Minibinder substitutions against the phosphohistidine phosphatase SixA

The starting design was a 93-residue minibinder that laid its beta sheet across helices and loops of SixA, a phosphohistidine phosphatase from Myxococcota.

Target sequence: MRIYLVRHGDAIPEEEAGSDRDRWLSAKGREHARILGKLLREERVEPDVILTSPLPRAVQTAELLAQALDYIGIVTSLRCLEPSAQPRVAASEIVARGRSVIVVSHEPAISSLGAMLLGRPAFPQFRTAQCCVIENGKPTFTARADLDQIQPLHID

Starting design: MSEVEKIMRKVAKDYGVKFQEDIGEAYTILVFAGGRFLQAEAVIKSEDRVFLSVFMVDSDSDSDENPVKRLRGTIPVAELEAEVRAAIEAFRS

Co-folded model of the target and the binder:
């Protein structure tokens, strides 16, 4: 079981979008999502399924990852990955989906989900377009689009 | 300005919808209708070929789980305008 937790890329301000819900990826957010996809491709990431929040910024991030990974499957939006959803429900849905799962969601939900999947009280805050990887209940690596780097993932 | 960029800007202007431009010669249209949205992105591949990616999400659905409907392909630039207009028309209908 390998779970790739992703916070969506940088998004335009709420004032520009007209609502928080409709905020779409900024130019920087799209660039970083492509870099993240490249990093995951270089790590030979092959997801069974890509799951995303239904919000535009998350779906855009998920679709850019799908493109970078040559993922031919359906990207599935789940309400339990929205900012207001409960991490327990999200964790239950994720573990049912296959052996290799990409999950695109939001702070603070994505770090709460990470903590829950590790059985820990806390998980470091994600940067936008950051992927943190949990394999068989253990942290492995993180991909930082802002640094164009893969790094070891350490949880205290 | 490239023919792809001219087409995408024209279509966005004609429908009064959002237009975005990326460094990698990618041009994007976003269309919102209530809780639904569509994205059409055109990425230049050559002088006569463009990669078109269209997807849409219905976040107004009562369902807890929805597929992202997607169409992708490399097409002739000559077909780009008709394809993007058809996608927007279908989305709004």
């Amino acid at each position: 079981m390998r779970i790739y937790l992703v916070r969506h890329g940088d998004a335009i301000p709420e004032e520009e979008a007209g609502s928080d819900r409709d905020r779409w990826l900024s130019a920087k957010g799209r660039e970083h999502a492509r870099i993240l996809g490249k990093l995951l491709r270089e790590e030979r990431v092959e997801p069974d399924v890509i799951l995303t929040s239904p919000l535009p910024r998350a779906v855009q991030t998920a679709e850019l990852l799908a493109q970078a990974l040559d993922y031919i499957g359906i990207v599935t939006s789940l309400r339990c990955l929205e900012p207001s959803a409960q991490p327990r429900v999200a964790a239950s849905e994720i573990v049912a989906r296959g052996r290799s799962v990409i999950v695109v969601s939001h702070e603070p939900a994505i770090s709460s989900l990470g903590a829950m999947l590790l059985g820990r009280p806390a998980f470091p805050q994600f940067r936008t377009a950051q992927c943190c990887v949990i394999e068989n209940g253990k942290p492995t690596f993180t991909a930082r689009a802002d640094l164009d780097q893969i790094q070891p993932l350490h949880i205290d | 300005m490239s023919e792809v960029e001219k087409i995408m800007r024209k279509v966005a202007k004609d429908y009064g919808v959002k237009f975005q431009e990326d460094i990698g010669e990618a041009y994007t249209i976003l269309v919102f209708a209530g809780g639904r949205f569509l994205q059409a992105e055109a990425v230049i591949k050559s002088e006569d070929r463009v990669f078109l990616s269209v997807f849409m999400v219905d976040s107004d659905s009562d369902s807890d789980e929805n597929p992202v409907k997607r169409l992708r392909g490399t097409i002739p630039v000559a077909e780009l305008e008709a394809e993007v207009r058809a996608a927007i028309e279908a989305f709004r209908s």

In the middle of the sheet, binder F37, F55 and V57 covered target V59 and its neighbours. On one side, binder K18, L30 and F32 surrounded target W24. On the other, binder D64, N66 and V68 paired with the target backbone from V75 to R79. Salt bridges joined binder acids to target R30 and R34, and binder arginines to target E63.

All structures and outcomes here were computed, with each verdict resting on a predicted interface score and none on an experiment. Each trial made substitutions in the baseline, the best binder up to that point.

Trial 1 changed L to E at position 30, F to I at position 32 and E to I at position 65. The leucine and phenylalanine had touched target W24, and the glutamate had paired with target R97. The variant scored far below the baseline. Binder I32 kept the old contacts, but E30 left target W24 for Q60, and binder I65 lacked the salt bridge. Either loss could have mattered.

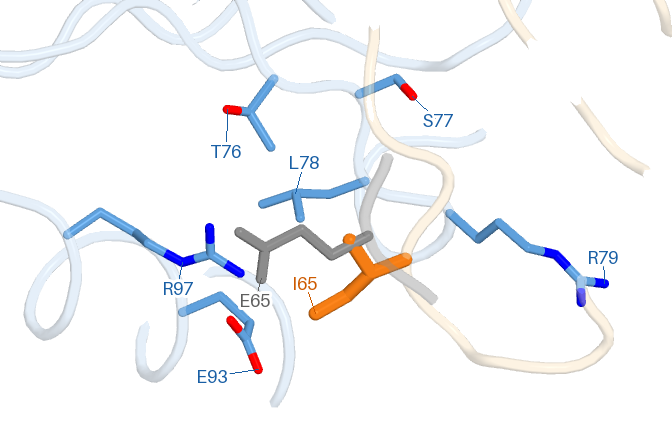
E to I at position 65 near target T76, L78 and R97, with the old side chain gray, the new one orange and target residues blue. Here and below, any dashes link polar atoms that lie close in one sampled model; only those that persist from model to model count as bonds in the text.

Trial 2 combined D to E at position 22, F to G at position 37 and F to H at position 55. The aspartate had bridged target R30 and R34, and both rings had covered target V59. Predicted affinity decreased sharply. No reliable pose emerged, possibly because so much central nonpolar surface was gone.

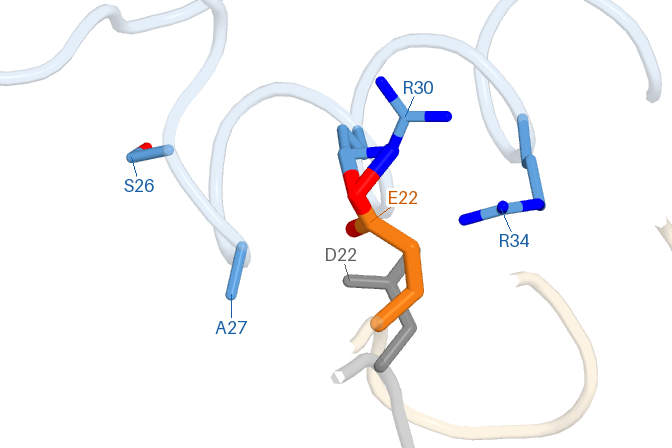
D to E at position 22, beside target R30 and R34.

Trial 3 substituted L to A at position 30, R to F at position 70 and R to L at position 72. The leucine had rested on target W24, and both arginines had paired with target E63. By the score, the result was far inferior. None of the new residues held a lasting contact, suggesting that the packing, the charge pairing or both were needed.

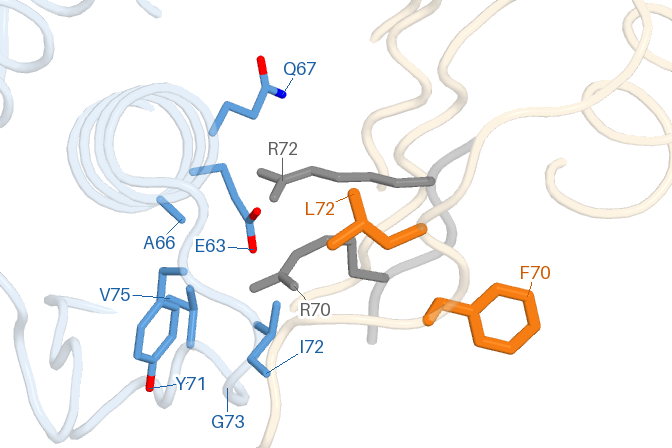
R to F at position 70 and R to L at position 72, near target E63, Q67 and G73.

Trial 4 changed only F to A at position 37, where the ring had lain against target P56 and V59. It scored far below the baseline. Alanine reached neither residue, probably leaving a gap over this hydrophobic patch.

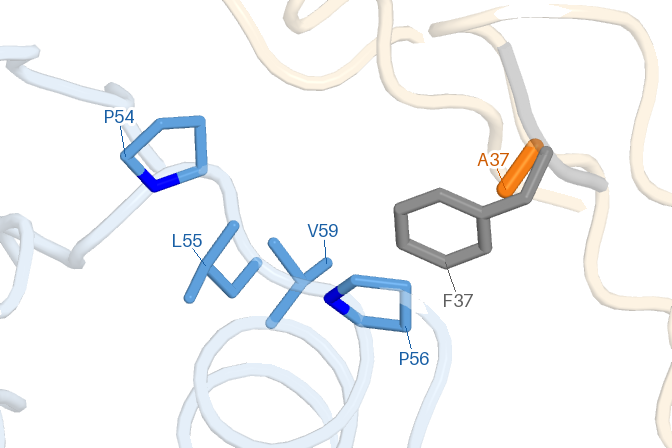
F to A at position 37, with target P56 and V59.

Trial 5 changed F to K at position 32, whose ring had touched target D22, W24 and P56. Predicted affinity decreased. The lysine formed a salt bridge with target D22 and a hydrogen bond to the target's A17 backbone, but lost P56. The polar gains apparently did not repay the lost nonpolar packing.

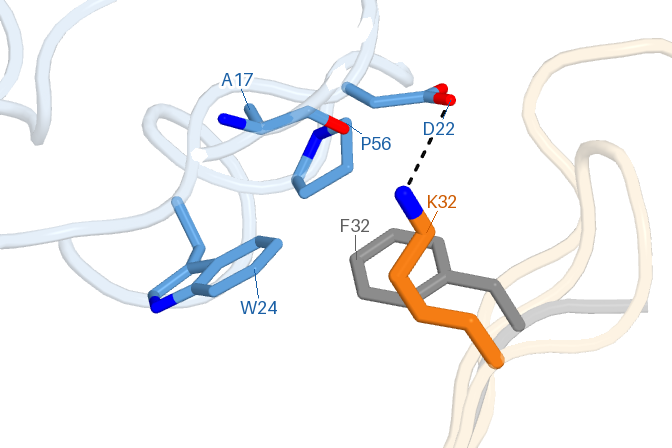
F to K at position 32, among target A17, D22, W24 and P56.

Trial 6 replaced the same ring, this time F to L at position 32. The score was essentially unchanged. Leucine kept target W24 and P56 while losing D22, so hydrophobic contact seemed to matter more here than aromaticity.

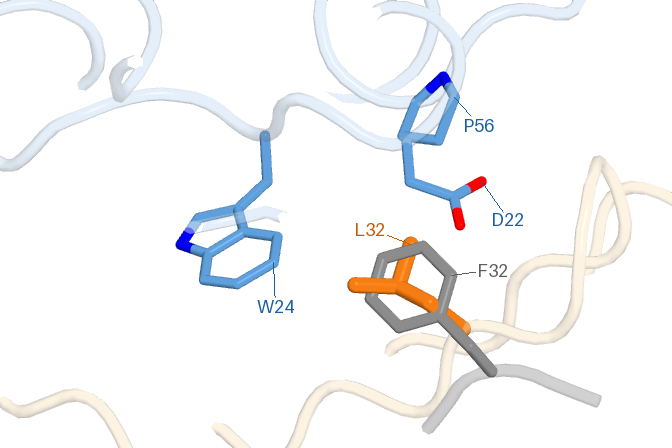
F to L at position 32, with target D22, W24 and P56.

Trial 7 changed V to L at position 68. The valine had nestled against target V59, E63 and V75 and shared a backbone hydrogen bond with V75. The variant was inferior by the score. Leucine retained only the packing on target V75, perhaps because its extra length held the backbones apart.

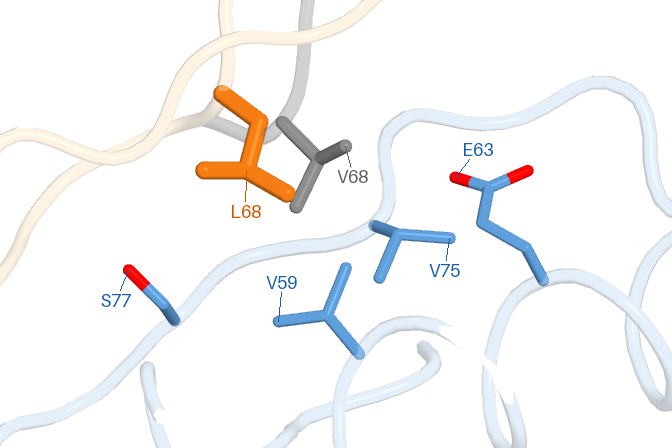
V to L at position 68, near target V59, E63 and V75.

Trial 8 brought together F to D at position 32, Q to R at position 39 and D to T at position 64. The old residues had contacted the target's W24 patch, Q60 and R79 backbone, respectively. Predicted affinity decreased greatly, and the binder could not be placed with confidence. Repulsion was plausible, with an acid introduced near target D22 and an arginine near target R30.

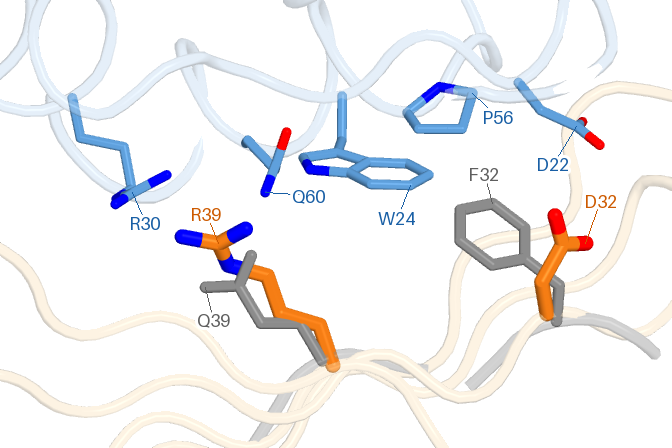
Q to R at position 39 and F to D at position 32, laid onto the earlier design's pose near target D22, W24, R30 and Q60.

Trial 9 changed L to R at position 30, another contact of target W24. This scored far below the baseline. The arginine still touched W24 but sat close to the target's own R30, making like-charge repulsion the likely cost.

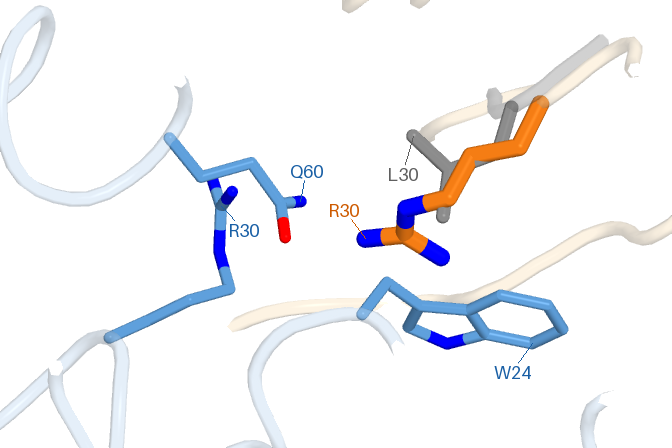
L to R at position 30, with target W24, R30 and Q60.

Trial 10 combined Q to D at position 39, F to Y at position 51 and D to S at position 60. The glutamine had hydrogen-bonded to target Q60, while the other two had only grazed target Q67 and R79. The design was superior by the score and became the baseline. Binder D39 kept the hydrogen bond and added a salt bridge to target R30, binder Y51 settled against target Q67, and the serine made no stable contact. Charge matching may have helped, though no substitution was tested alone.

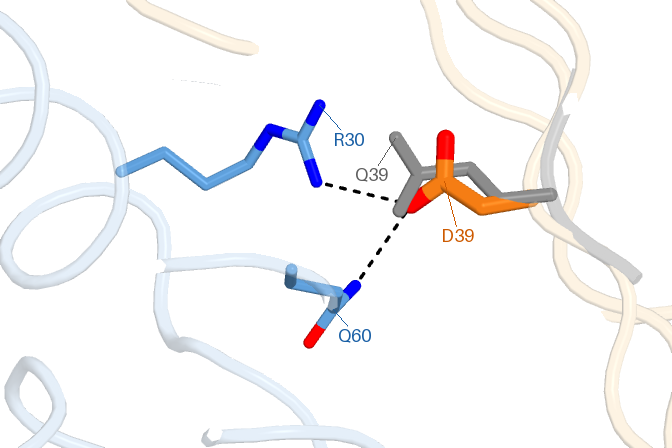
Q to D at position 39, beside target R30 and Q60.

Trial 11 made Q to K at position 20, L to F at position 30 and D to L at position 62. The old residues had, in turn, bonded to the target's L25 backbone, touched its W24 and brushed its R79. A large decrease in predicted affinity followed. The phenylalanine and leucine kept similar contacts, but the lysine lost the hydrogen bond, one possible cause.

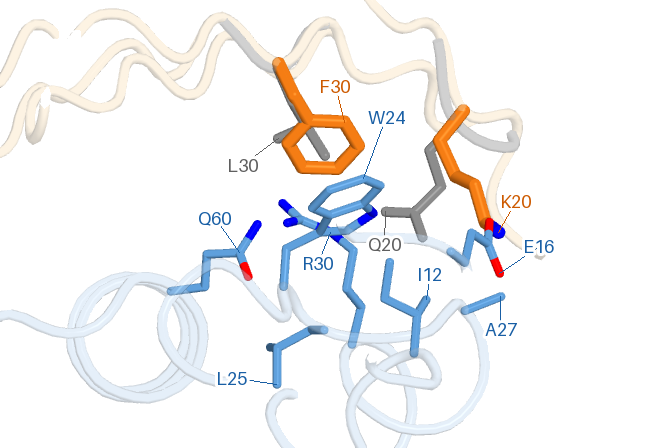
Q to K at position 20 and L to F at position 30, near target W24, L25 and R30.

Trial 12 changed V to F at position 57, where valine had touched target V59. It scored above the baseline and was carried forward. The ring kept V59 and also reached target P54 and S77, probably filling space that valine had left open.

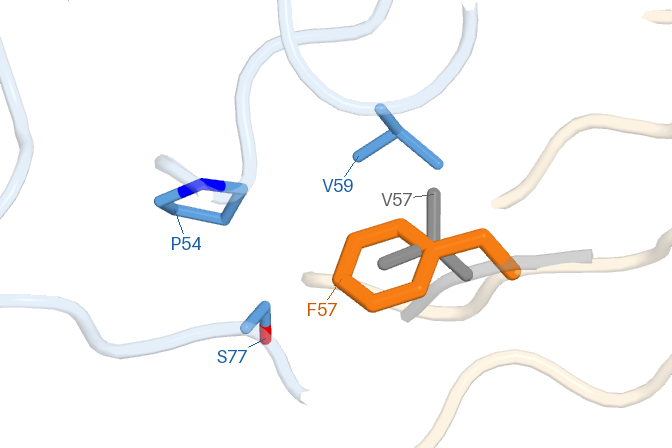
V to F at position 57, with target P54, V59 and S77.

Trial 13 joined D to N at position 22, S to P at position 61 and E to D at position 89. The aspartate had paired with target R34 but lay near target E31; the other two had no persistent contacts. Predicted affinity increased, and all three were kept. The proline lay against target P54 and R79, the asparagine shed both the salt bridge and the like-charge contact, and position 89 stayed out of the interface. New packing, a stiffer loop or less repulsion could each have contributed.

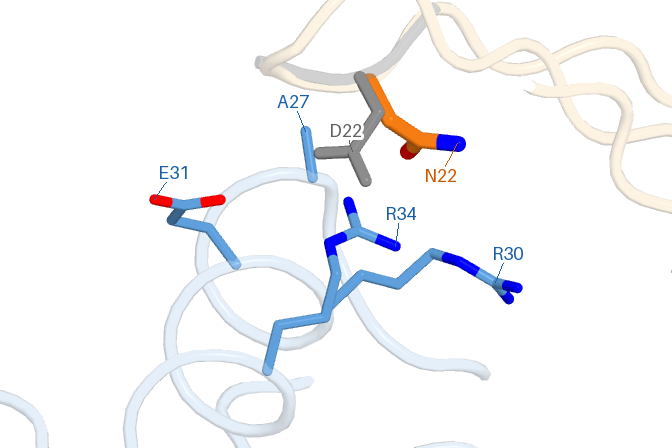
D to N at position 22, near target R30, E31 and R34.

Trial 14 changed Q to T at position 20, F to L at position 55 and V to A at position 68. The glutamine had hydrogen-bonded to target W24 and L25, and the other two had both touched target V59 and E63. The variant proved far inferior by the score. Threonine lost those bonds, and neither the leucine nor the alanine reached V59, suggesting that the smaller side chains underfilled the interface.

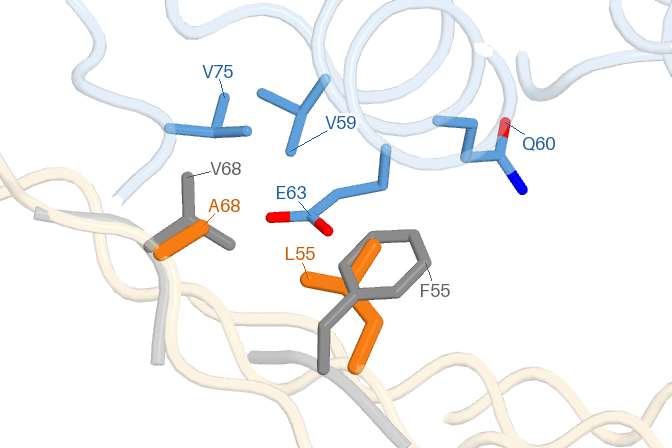
V to A at position 68 and F to L at position 55, with target V59, E63 and V75.

Trial 15 combined Q to R at position 20, S to E at position 63 and V to L at position 68. The glutamine had held target W24 and L25, the serine had skimmed target R79, and the valine had paired with target V75. It scored far below the baseline. New salt bridges to target E16 and R97 apparently could not offset the lost hydrogen bonds, and the leucine, already unfavorable alone, made no lasting contact.

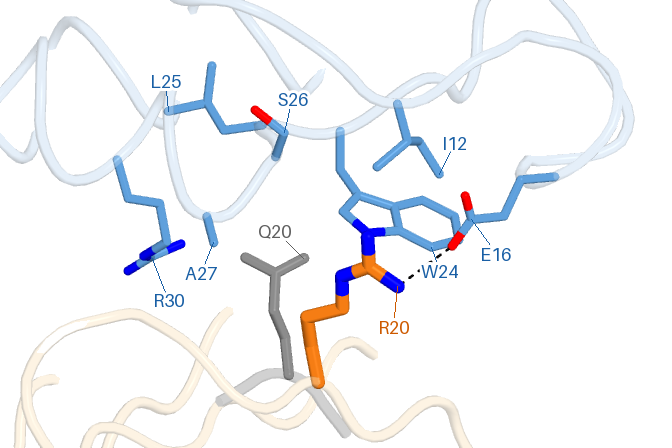
Q to R at position 20, near target E16, W24 and L25.

Trial 16 changed K to L at position 18, where lysine had leaned on target W24. Predicted affinity stayed about level. Leucine made the same contact, implying that the lysine's hydrocarbon chain mattered more than its charge.

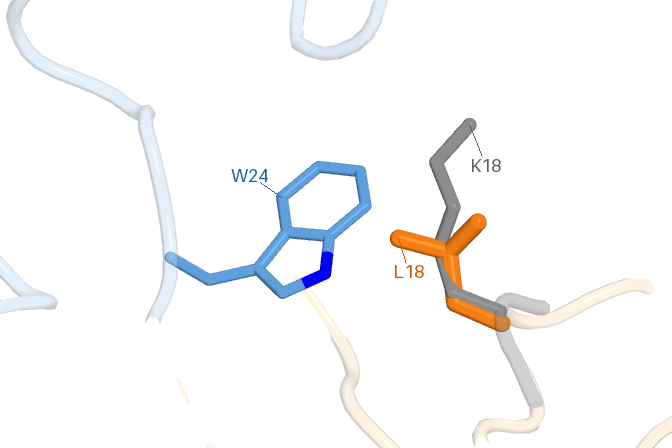
K to L at position 18, beside target W24.

Trial 17 made D to Y at position 39, F to P at position 55 and E to D at position 65. The acids had paired with target R30 and R97, and the ring had covered target V59, Q60 and E63. The result was far inferior by the score. The binder shifted, both salt bridges disappeared, and proline touched only target E63. Lacking a backbone NH, proline may also have disturbed its strand.

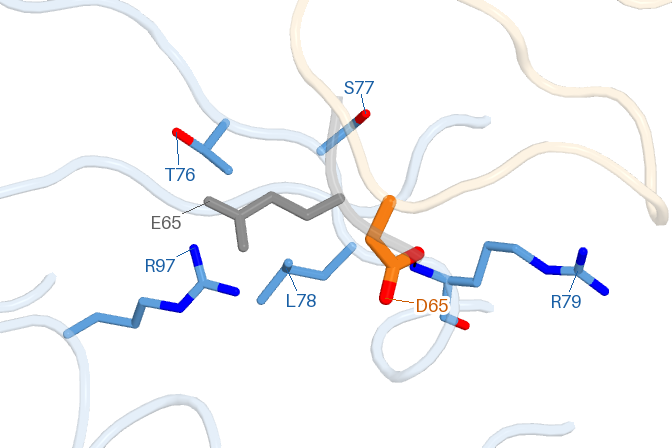
E to D at position 65, near target L78, R79 and R97.

The best design was the one from trial 13, which also carried the substitutions of trials 10 and 12. It scored far above the start, and its interface was predicted with confidence.

Final design: MSEVEKIMRKVAKDYGVKFQENIGEAYTILVFAGGRFLDAEAVIKSEDRVYLSVFMFDSSPDSDENPVKRLRGTIPVAELEAEVRAAIDAFRS

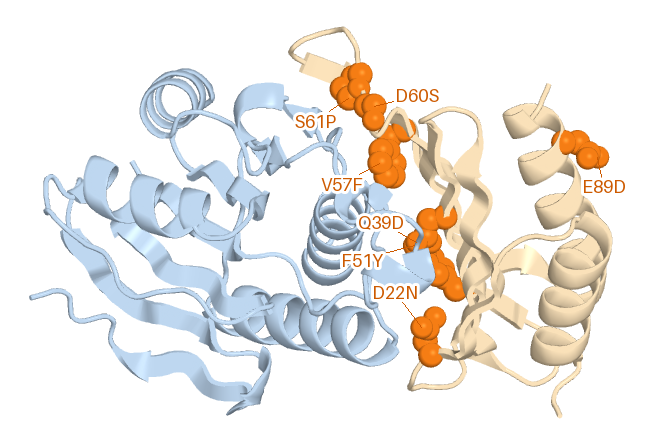
The final complex, with the target pale blue, the binder pale orange and side chains that differ from the start as orange spheres.

The predictions favored a hydrophobic center over target P56 and V59, with phenylalanine at binder positions 37 and 57 and, on evidence from combined substitutions, 55. Valine suited binder position 68 better than leucine, at the end of the backbone pairing with target V75 to R79. Around target W24, the favored binder residues were leucine at 30, phenylalanine or leucine at 32, and lysine or leucine at 18.

At the rim, where the evidence came from grouped substitutions, the predictions favored binder glutamine at 20 for hydrogen bonds, acids at 39 and 65 facing target R30 and R97, and arginines at 70 and 72 near target E63. Binder N22, Y51 and P61 also accompanied gains. The predictions disfavored shrinking the central side chains, placing positive charge at binder positions 30 or 32, and trading close packing or backbone hydrogen bonds for peripheral salt bridges.